How does a small antibody domain grip a surface where leucines and aromatic rings lie among histidines and glutamates? It must cover the greasy side chains without leaving polar groups stranded. The target posing this problem is the rRNA maturation RNase YbeY from Lentisphaerota, and the binder is a nanobody. All structures and outcomes here are computed, and none is measured.

Target sequence: MKILLHKSPHAPALRQRRQLLALLRRAQQLLAGENSCERGVLQVVLLGRQEMAALNGLHLQHQGATDVITYDFRNGPEPEMFLDEDCVMAEIYLCPEVAAEVSGKYQQSRSRELILYALHGLLHLYGEDDLTLEDRASMRAAEERLLSALAQEFDLDAVAAF

Starting nanobody: QVQLVESGGGLVQAGGSLRLSCAASGSIFSFVTIGWYRQAPGKQRELVAAINVAGDTKYADSVKGRFTLSRDNAKNTVYLQMNSLKPEDTAVYYCNVMSFNPYWGQGTQVTVSS

Backbone model:
Amino acid sequence: MKILLHKSPHAPALRQRRQLLALLRRAQQLLAGENSCERGVLQVVLLGRQEMAALNGLHLQHQGATDVITYDFRNGPEPEMFLDEDCVMAEIYLCPEVAAEVSGKYQQSRSRELILYALHGLLHLYGEDDLTLEDRASMRAAEERLLSALAQEFDLDAVAAF
Amino acid sequence: QVQLVESGGGLVQAGGSLRLSCAASGSIFSFVTIGWYRQAPGKQRELVAAINVAGDTKYADSVKGRFTLSRDNAKNTVYLQMNSLKPEDTAVYYCNVMSFNPYWGQGTQVTVSS
């Protein structure tokens, strides 16, 4: 899978964009295993708070900005169209300003928090969910396992700094 | 709060061209994937073209090489250029945000006569 990172002008600039891409590629390898088929594209998009709030309101009529939104084209009406060549398989939308706000509350780096949002979106693509209490517990366990593995290779407090 | 309005449909002879417009209101236009769909009478709505945030385009096999999708962020508009039109392209054409939006506009009618 090709991973693309895009940033709105209204979102803050990443200090180590290449390191974040490397982390995301490694996370995808850990989830897909040795024999993954690399036909699709994952696009990760950083949005400003107002942009995320507008997208979130469109999605299920929620209000305000949220941390992450994931859209999987493989679950859409025309999945074959997106698997054919360099087709985009999925998109993950992140809000760095929400990461900064939440991380301050829990005394964690904003870098680690933003990584968690990206990994949450990626885990959705590999079958995790958060709609029930059981699903949320499974997602949280998967997040912790993935964060622990990535921390052995990356500085989670610096890689997604902004 | 993204609202999308389709326009540019009409009657055209086979082999002709039309350009459809999808005008957006709201600030997030440049950061969402936009899809063009069509629905012929008695058929299911189908996705025919999509353009992502980076400007990459994808097309259904039935329209590859004939349709071209582009976006103009300054005008908050996505264009579908339809060339070499065929009678089987006759449908109501809709645009929508691919990420998720259950609400559809009225669409724009495209009719291709032989």
């Amino acid at each position: 899978m090709k991973i693309l990172l895009h940033k709105s002008p209204h979102a803050p600039a990443l200090r180590q964009r290449r390191q974040l891409l490397a982390l995301l590629r490694r996370a995808q390898q850990l989830l897909a295993g040795e024999n993954s088929c690399e036909r699709g594209v994952l696009q990760v998009v950083l949005l400003g708070r107002q942009e995320m709030a507008a997208l979130n309101g469109l999605h299920l009529q929620h209000q305000g900005a949220t941390d992450v939104i994931t859209y999987d084209f493989r679950n859409g009406p025309e999945p074959e169209m997106f698997l054919d060549e360099d087709c985009v398989m999925a998109e993950i939308y992140l809000c760095p300003e929400v990461a900064a706000e939440v991380s301050g509350k829990y005394q964690q780096s904003r870098s680690r928090e933003l990584i968690l949002y990206a990994l949450h979106g990626l885990l959705h693509l590999y079958g995790e969910d958060d709609l029930t209490l059981e699903d949320r517990a499974s997602m949280r366990a998967a997040e912790e396992r993935l964060l622990s593995a990535l921390a052995q290779e990356f500085d989670l407090d610096a890689v997604a700094a902004f | 709060q993204v609202q999308l309005v389709e326009s540019g449909g009409g009657l055209v002879q086979a082999g002709g061209s039309l350009r459809l417009s999808c005008a957006a209101s709201g600030s997030i236009f440049s950061f969402v994937t936009i899809g063009w769909y069509r629905q012929a009478p008695g058929k299911q709505r189908e996705l025919v073209a999509a353009i992502n945030v980076a400007g990459d385009t994808k097309y259904a096999d039935s329209v590859k090489g004939r349709f071209t999708l582009s976006r103009d962020n300054a005008k908050n508009t996505v264009y579908l250029q339809m060339n070499s039109l065929k009678p089987e392209d006759t449908a109501v054409y809709y645009c929508n945000v691919m990420s998720f939006n259950p609400y559809w506009g009225q669409g724009t009618q495209v009719t291709v006569s032989s």

Residues are numbered sequentially along each chain, without an antibody numbering scheme. Every substitution is made in the binder, on the running best.

## Step 1: position 98

Met98, in the binder's CDR3 loop, rests against the target's Tyr71, Phe73 and Phe82. What is phenylalanine in place of Met98 likely to do to predicted binding?

Result: Likely little. The ring keeps both target phenylalanines but loses Tyr71, while binder Phe31 picks up target Lys7. Either hydrophobic side chain seems to suit this aromatic patch. Met98 stays.

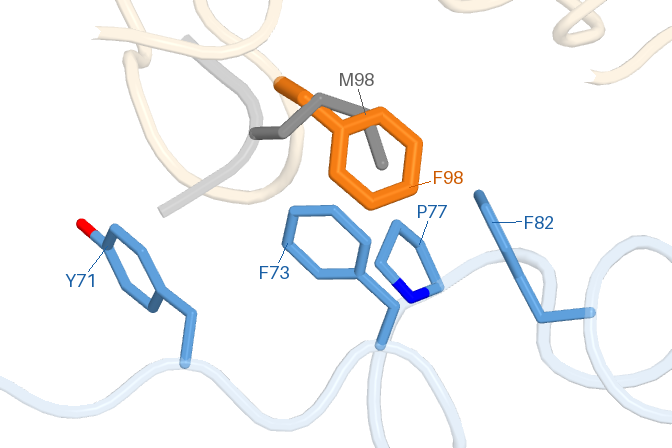
Phenylalanine in place of Met98 near target Tyr71, Phe73 and Phe82, with the old side chain gray, the new one orange and target residues blue. Dashes in these pictures mark polar contacts in a single prediction; a bond that most other predictions lack is treated as absent in the text.

## Step 2: positions 53 and 101

Val53 in CDR2 touches target His6, and Asn101 in CDR3 touches target Leu58. Would leucine in place of Val53, together with proline in place of Asn101, hurt modelled binding?

Result: No, the pair is predicted to help, and both are kept. Leu53 reaches target Gln43 as well as His6, Pro101 only grazes Leu58, and binder Ile28 gains target Leu47. Leucine's reach or proline's stiffness could be responsible, but neither is tested alone.

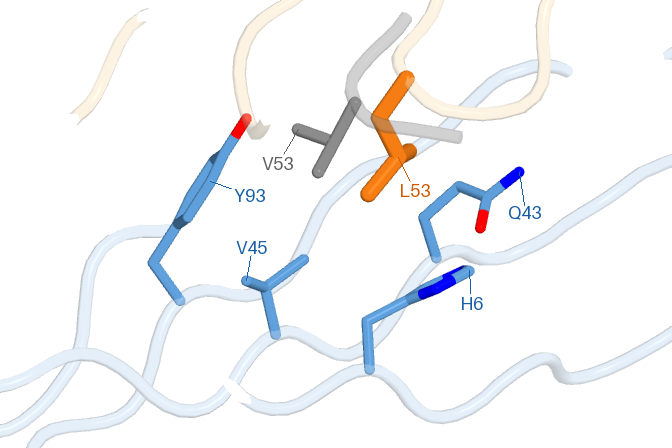
Leucine in place of Val53, near target His6 and Gln43.

## Step 3: position 31

Phe31 in CDR1 lies against the target's Ser8, Val45 and Leu47, and its backbone hydrogen-bonds to target Tyr93. Could tyrosine in place of Phe31 boost predicted affinity?

Result: No, binding is expected to stay level. Tyrosine keeps these contacts, though binder Ile28 loses target Leu47. The added hydroxyl apparently finds no partner, and Phe31 remains.

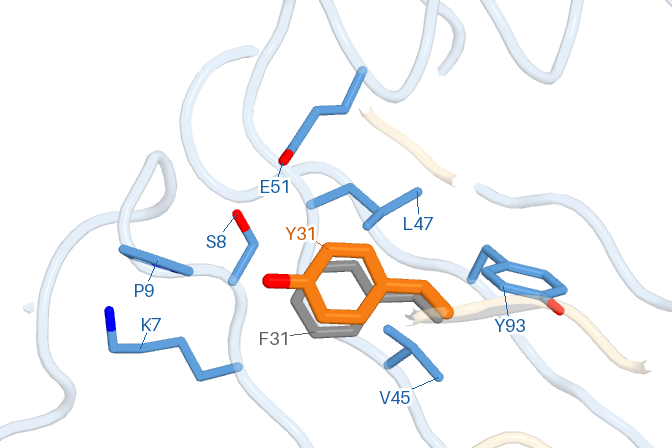
Tyrosine in place of Phe31, near target Ser8, Val45, Leu47 and Tyr93.

## Step 4: position 99

Ser99 in CDR3 sits against target Tyr71. Does the variant with glycine in place of Ser99 show higher predicted affinity than the running best?

Result: Yes, higher, and Gly99 is carried forward. Glycine hardly meets the target, but binder Phe100 gains target Ile69 and Pro101 gains target His59. Removing a hydroxyl from largely nonpolar surroundings may let the loop settle better.

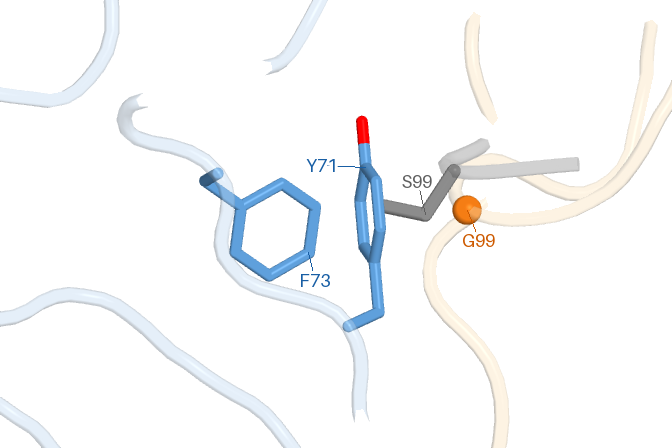
Glycine in place of Ser99, near target Tyr71 and Phe73.

## Step 5: positions 53 and 98

Leu53 contacts target His6 and Gln43, while Met98 now contacts target Phe73 and Phe82. If the binder carried isoleucine in place of Leu53 and valine in place of Met98, would its predicted binding get stronger?

Result: No, it is expected to weaken, so both are dropped. Ile53 keeps its partners, but Val98 loses Phe82 and binder Phe100 loses target Ile69. Valine may be too short, although the isoleucine could share the blame.

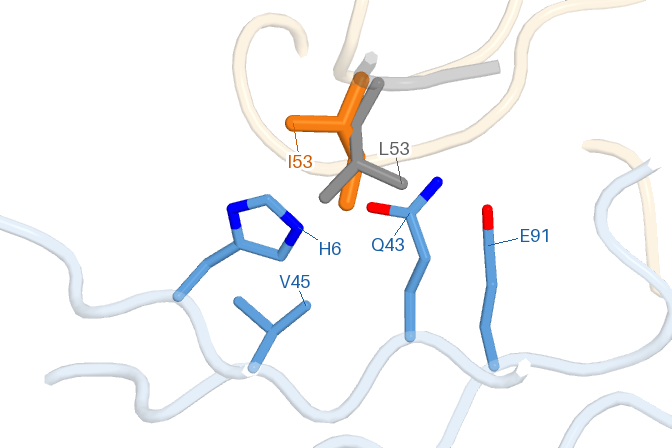
Isoleucine in place of Leu53, near target His6 and Gln43.

## Step 6: position 99

Gly99 only brushes the target's His59 and Tyr71. What is leucine in place of Gly99 likely to do to predicted binding?

Result: Likely nothing much, and Gly99 stays. Leucine nestles against target Leu55, Tyr71 and Tyr93, but binder Phe100 gives up Leu55 and Ile69. The gain and loss seem to cancel. Since bulky leucine matches glycine, serine's drawback was probably not size alone.

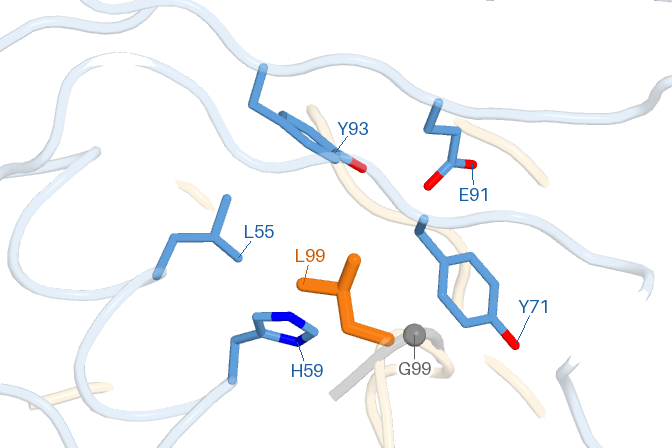
Leucine in place of Gly99, near target Leu55, Tyr71 and Tyr93.

## Step 7: position 32

Val32 in CDR1 makes only glancing contact with target Leu55 and Tyr93. Would methionine in place of Val32 be expected to hurt how the binder sticks?

Result: Yes, it is predicted to hurt badly, and Val32 stays. Methionine grazes target Leu55, Leu58, Glu91 and Tyr93 without seating firmly. Binder Val97, Phe100 and Pro101 lose target Leu58, Ile69 and His59, respectively. The longer side chain may push CDR3 out of position.

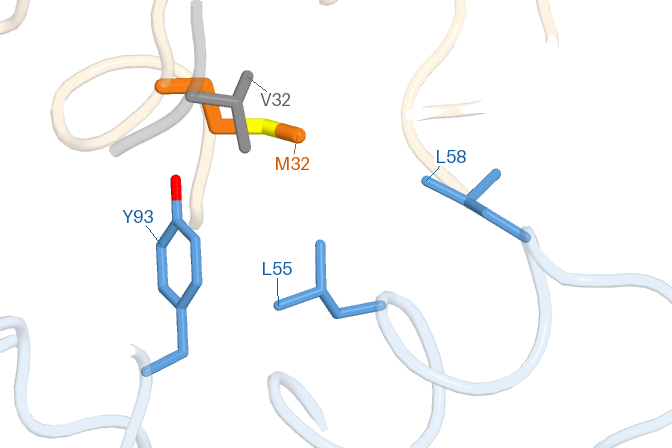
Methionine in place of Val32, near target Leu55, Leu58 and Tyr93.

## Step 8: position 31

With Gly99 present, Phe31 touches target Lys7 alongside its earlier partners. Could tyrosine in place of Phe31 boost computed affinity in this setting?

Result: No, predicted binding holds steady. Tyrosine loses Lys7 but preserves the rest, including the backbone hydrogen bond, which needs no particular side chain. Phe31 is retained.

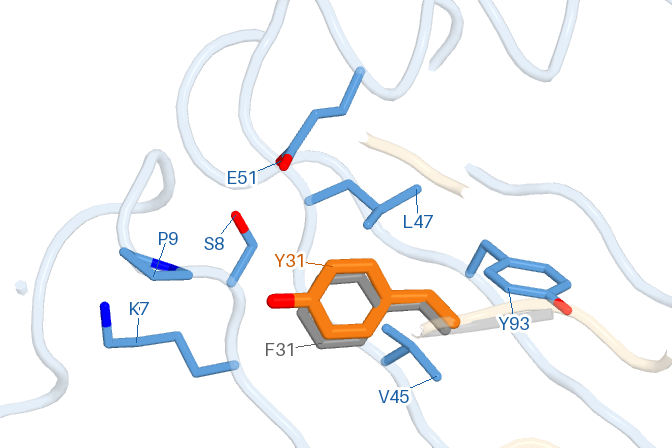
Tyrosine in place of Phe31, near target Lys7, Ser8, Val45, Leu47 and Tyr93.

## Step 9: position 53

Leu53 lies across the target's His6 and Gln43. Does the variant with histidine in place of Leu53 show higher predicted affinity than the running best?

Result: No, lower, so Leu53 stays. Histidine keeps both contacts and adds a hydrogen bond to His6, while binder Ala50 loses target Phe82. The new bond may not repay the cost of stripping water from a polar ring.

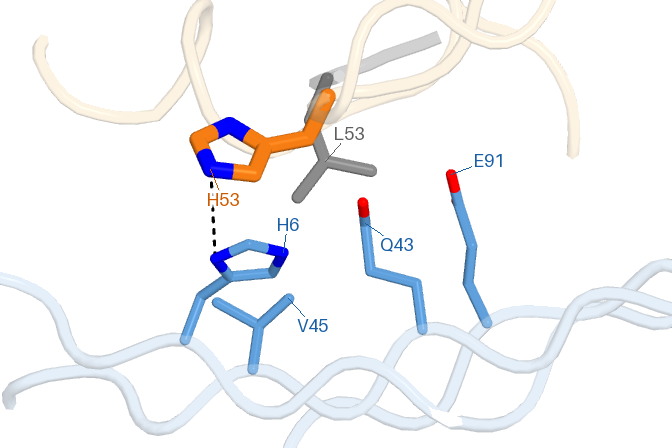
Histidine in place of Leu53, near target His6 and Gln43.

## Step 10: position 54

Ala54 in CDR2 just skims target Gln43. If the binder carried threonine in place of Ala54, would its predicted binding get stronger?

Result: Yes, it is expected to strengthen, and Thr54 joins the running best. Threonine comes only lightly against target His6 and Gln43, so the contacts do not explain the gain.

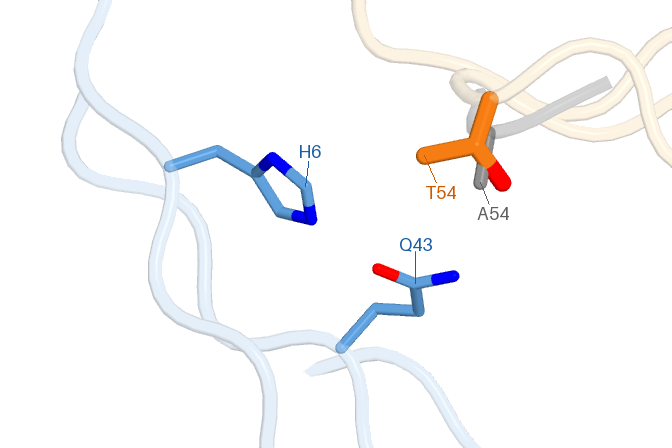
Threonine in place of Ala54, near target His6 and Gln43.

## Step 11: position 31

Phe31 now spans the target's Lys7, Ser8, Pro9, Val45 and Leu47. What is tyrosine in place of Phe31 likely to do to predicted binding here?

Result: Likely nothing, once again. Lys7 and Pro9 slip out of contact, while the others and the backbone bond to target Tyr93 persist. The shared ring seems to be what counts, and Phe31 stays.

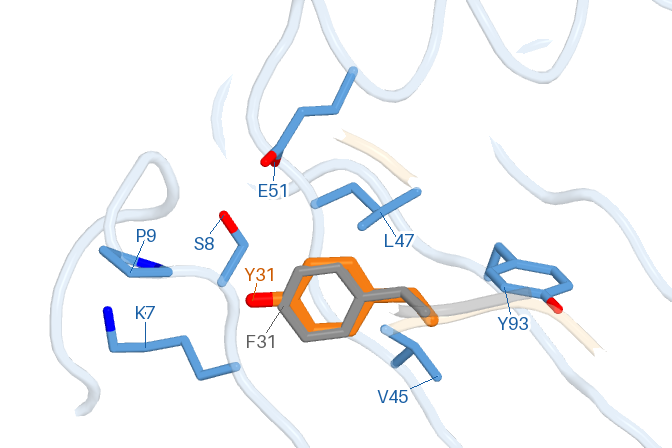
Tyrosine in place of Phe31, near target Lys7, Ser8, Pro9, Val45 and Leu47.

## Step 12: positions 99 and 101

Gly99 is in faint contact with target Tyr71, and Pro101 leans on target His59. Would serine in place of Gly99 and asparagine in place of Pro101, both starting residues, hurt modelled binding?

Result: Yes, the pair is predicted to hurt and is discarded. Ser99 meets Tyr71 and hydrogen-bonds to target Glu91, Asn101 contacts target Leu58 instead of His59, and binder Val97 loses Leu58. This agrees with step 4's preference for glycine over serine, but leaves proline's own contribution unsettled.

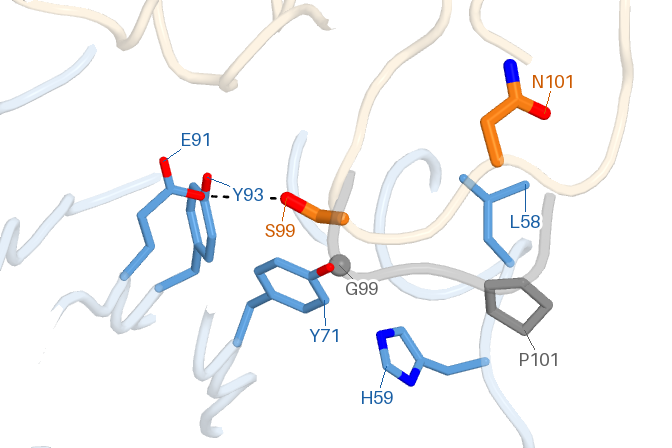
Serine in place of Gly99 and asparagine in place of Pro101, near target Leu58, His59, Tyr71 and Glu91.

## Step 13: position 100

Phe100 in CDR3 sits among the target's Leu55, Leu58, His59 and Ile69. Could isoleucine in place of Phe100 boost predicted affinity?

Result: No, it is predicted to reduce binding, and Phe100 stays. Isoleucine gains target Tyr71 but loses Leu55 and Ile69. Contacts shift elsewhere too, and binder Ser27 loses its hydrogen bond to target Glu51. A broad ring probably fills this hydrophobic site better than a smaller, branched side chain.

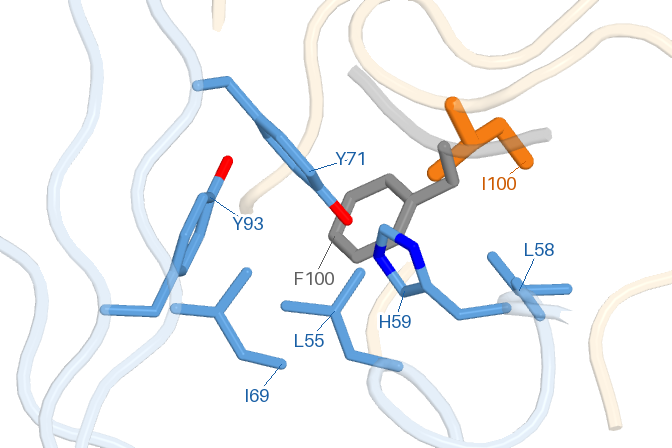
Isoleucine in place of Phe100, near target Leu55, Leu58, His59, Ile69 and Tyr71.

## Step 14: positions 33 and 59

Thr33 in CDR1 touches target Phe73 and hydrogen-bonds to target Glu91, while Tyr59 in CDR2 scarcely reaches target Met81. Does the variant with valine in place of Thr33 and glycine in place of Tyr59 show higher predicted affinity than the running best?

Result: No, far lower, and neither is kept. Val33 touches both partners but cannot make the hydrogen bond, and Gly59 remains marginal. Binder Val32 loses target Tyr93, and Ala50 loses target Phe82. Leaving a carboxylate against a nonpolar group could be costly, as could loosening the binder's fold with glycine; this step cannot separate the two.

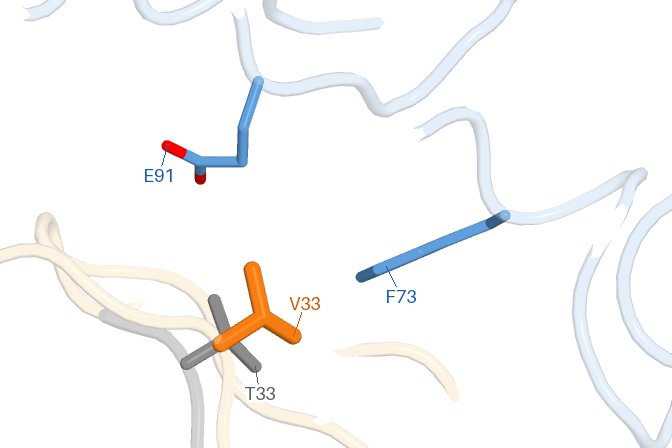
Valine in place of Thr33, near target Phe73 and Glu91.

## Step 15: position 102

Pro102 in CDR3 has no lasting contact with the target. If the binder carried aspartate in place of Pro102, would its predicted binding get stronger?

Result: Yes, it is expected to strengthen, and Asp102 is kept. Aspartate rests against target His59 and Leu60 and hydrogen-bonds to the Leu60 backbone. Binder Tyr103 gains target Leu58 and Leu60, while Pro101 lets go of His59. The new bond and the release of proline's backbone constraint may draw this end of CDR3 onto the target.

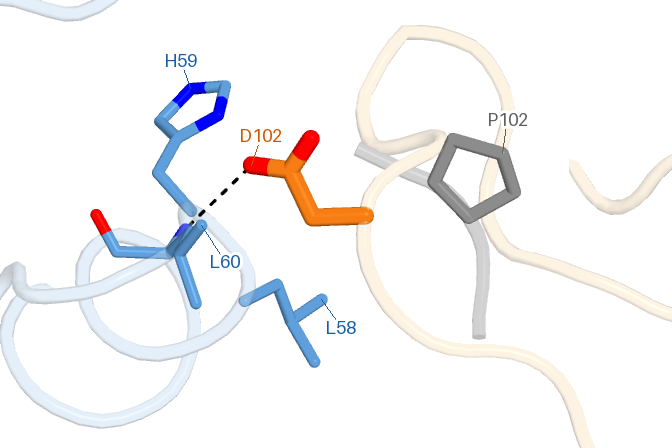
Aspartate in place of Pro102, near target Leu58, His59 and Leu60, with the old binder laid onto the new pose.

## The design as a whole

The best design overall carries Leu53, Thr54, Gly99, Pro101 and Asp102. Its interface is modelled with confidence, and its predicted binding is far better than the starting nanobody's.

Final nanobody: QVQLVESGGGLVQAGGSLRLSCAASGSIFSFVTIGWYRQAPGKQRELVAAINLTGDTKYADSVKGRFTLSRDNAKNTVYLQMNSLKPEDTAVYYCNVMGFPDYWGQGTQVTVSS

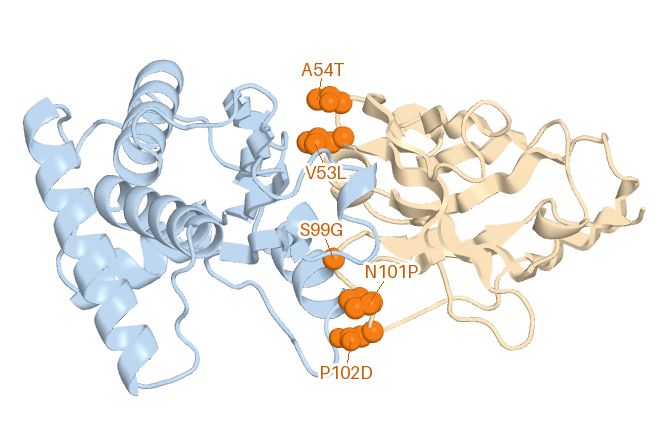
The final complex, with the target pale blue, the binder pale orange and side chains that differ from the start as orange spheres.

## What this target wants

The predictions favor a hydrophobic core of contacts: phenylalanine at binder position 100 against target Leu55, Leu58, His59 and Ile69, methionine or phenylalanine at 98 against target Phe73 and Phe82, and either phenylalanine or tyrosine at 31 over target Val45 and Leu47. Glycine or leucine suits binder position 99, and leucine with threonine suits 53 and 54, beside target His6 and Gln43.

Polar groups are favored selectively. Binder Asp102 bonds to the target's Leu60 backbone, and Thr33 and Ser27 pair with target Glu91 and Glu51, though neither of those two is changed alone.

The predictions argue against methionine at binder position 32, histidine at 53, serine at 99 and isoleucine at 100, and against the pairs Ile53 with Val98 and Val33 with Gly59. An extra hydrogen bond does not guarantee a predicted gain, so each substitution is best judged by what happens to the neighbouring contacts as well as its own.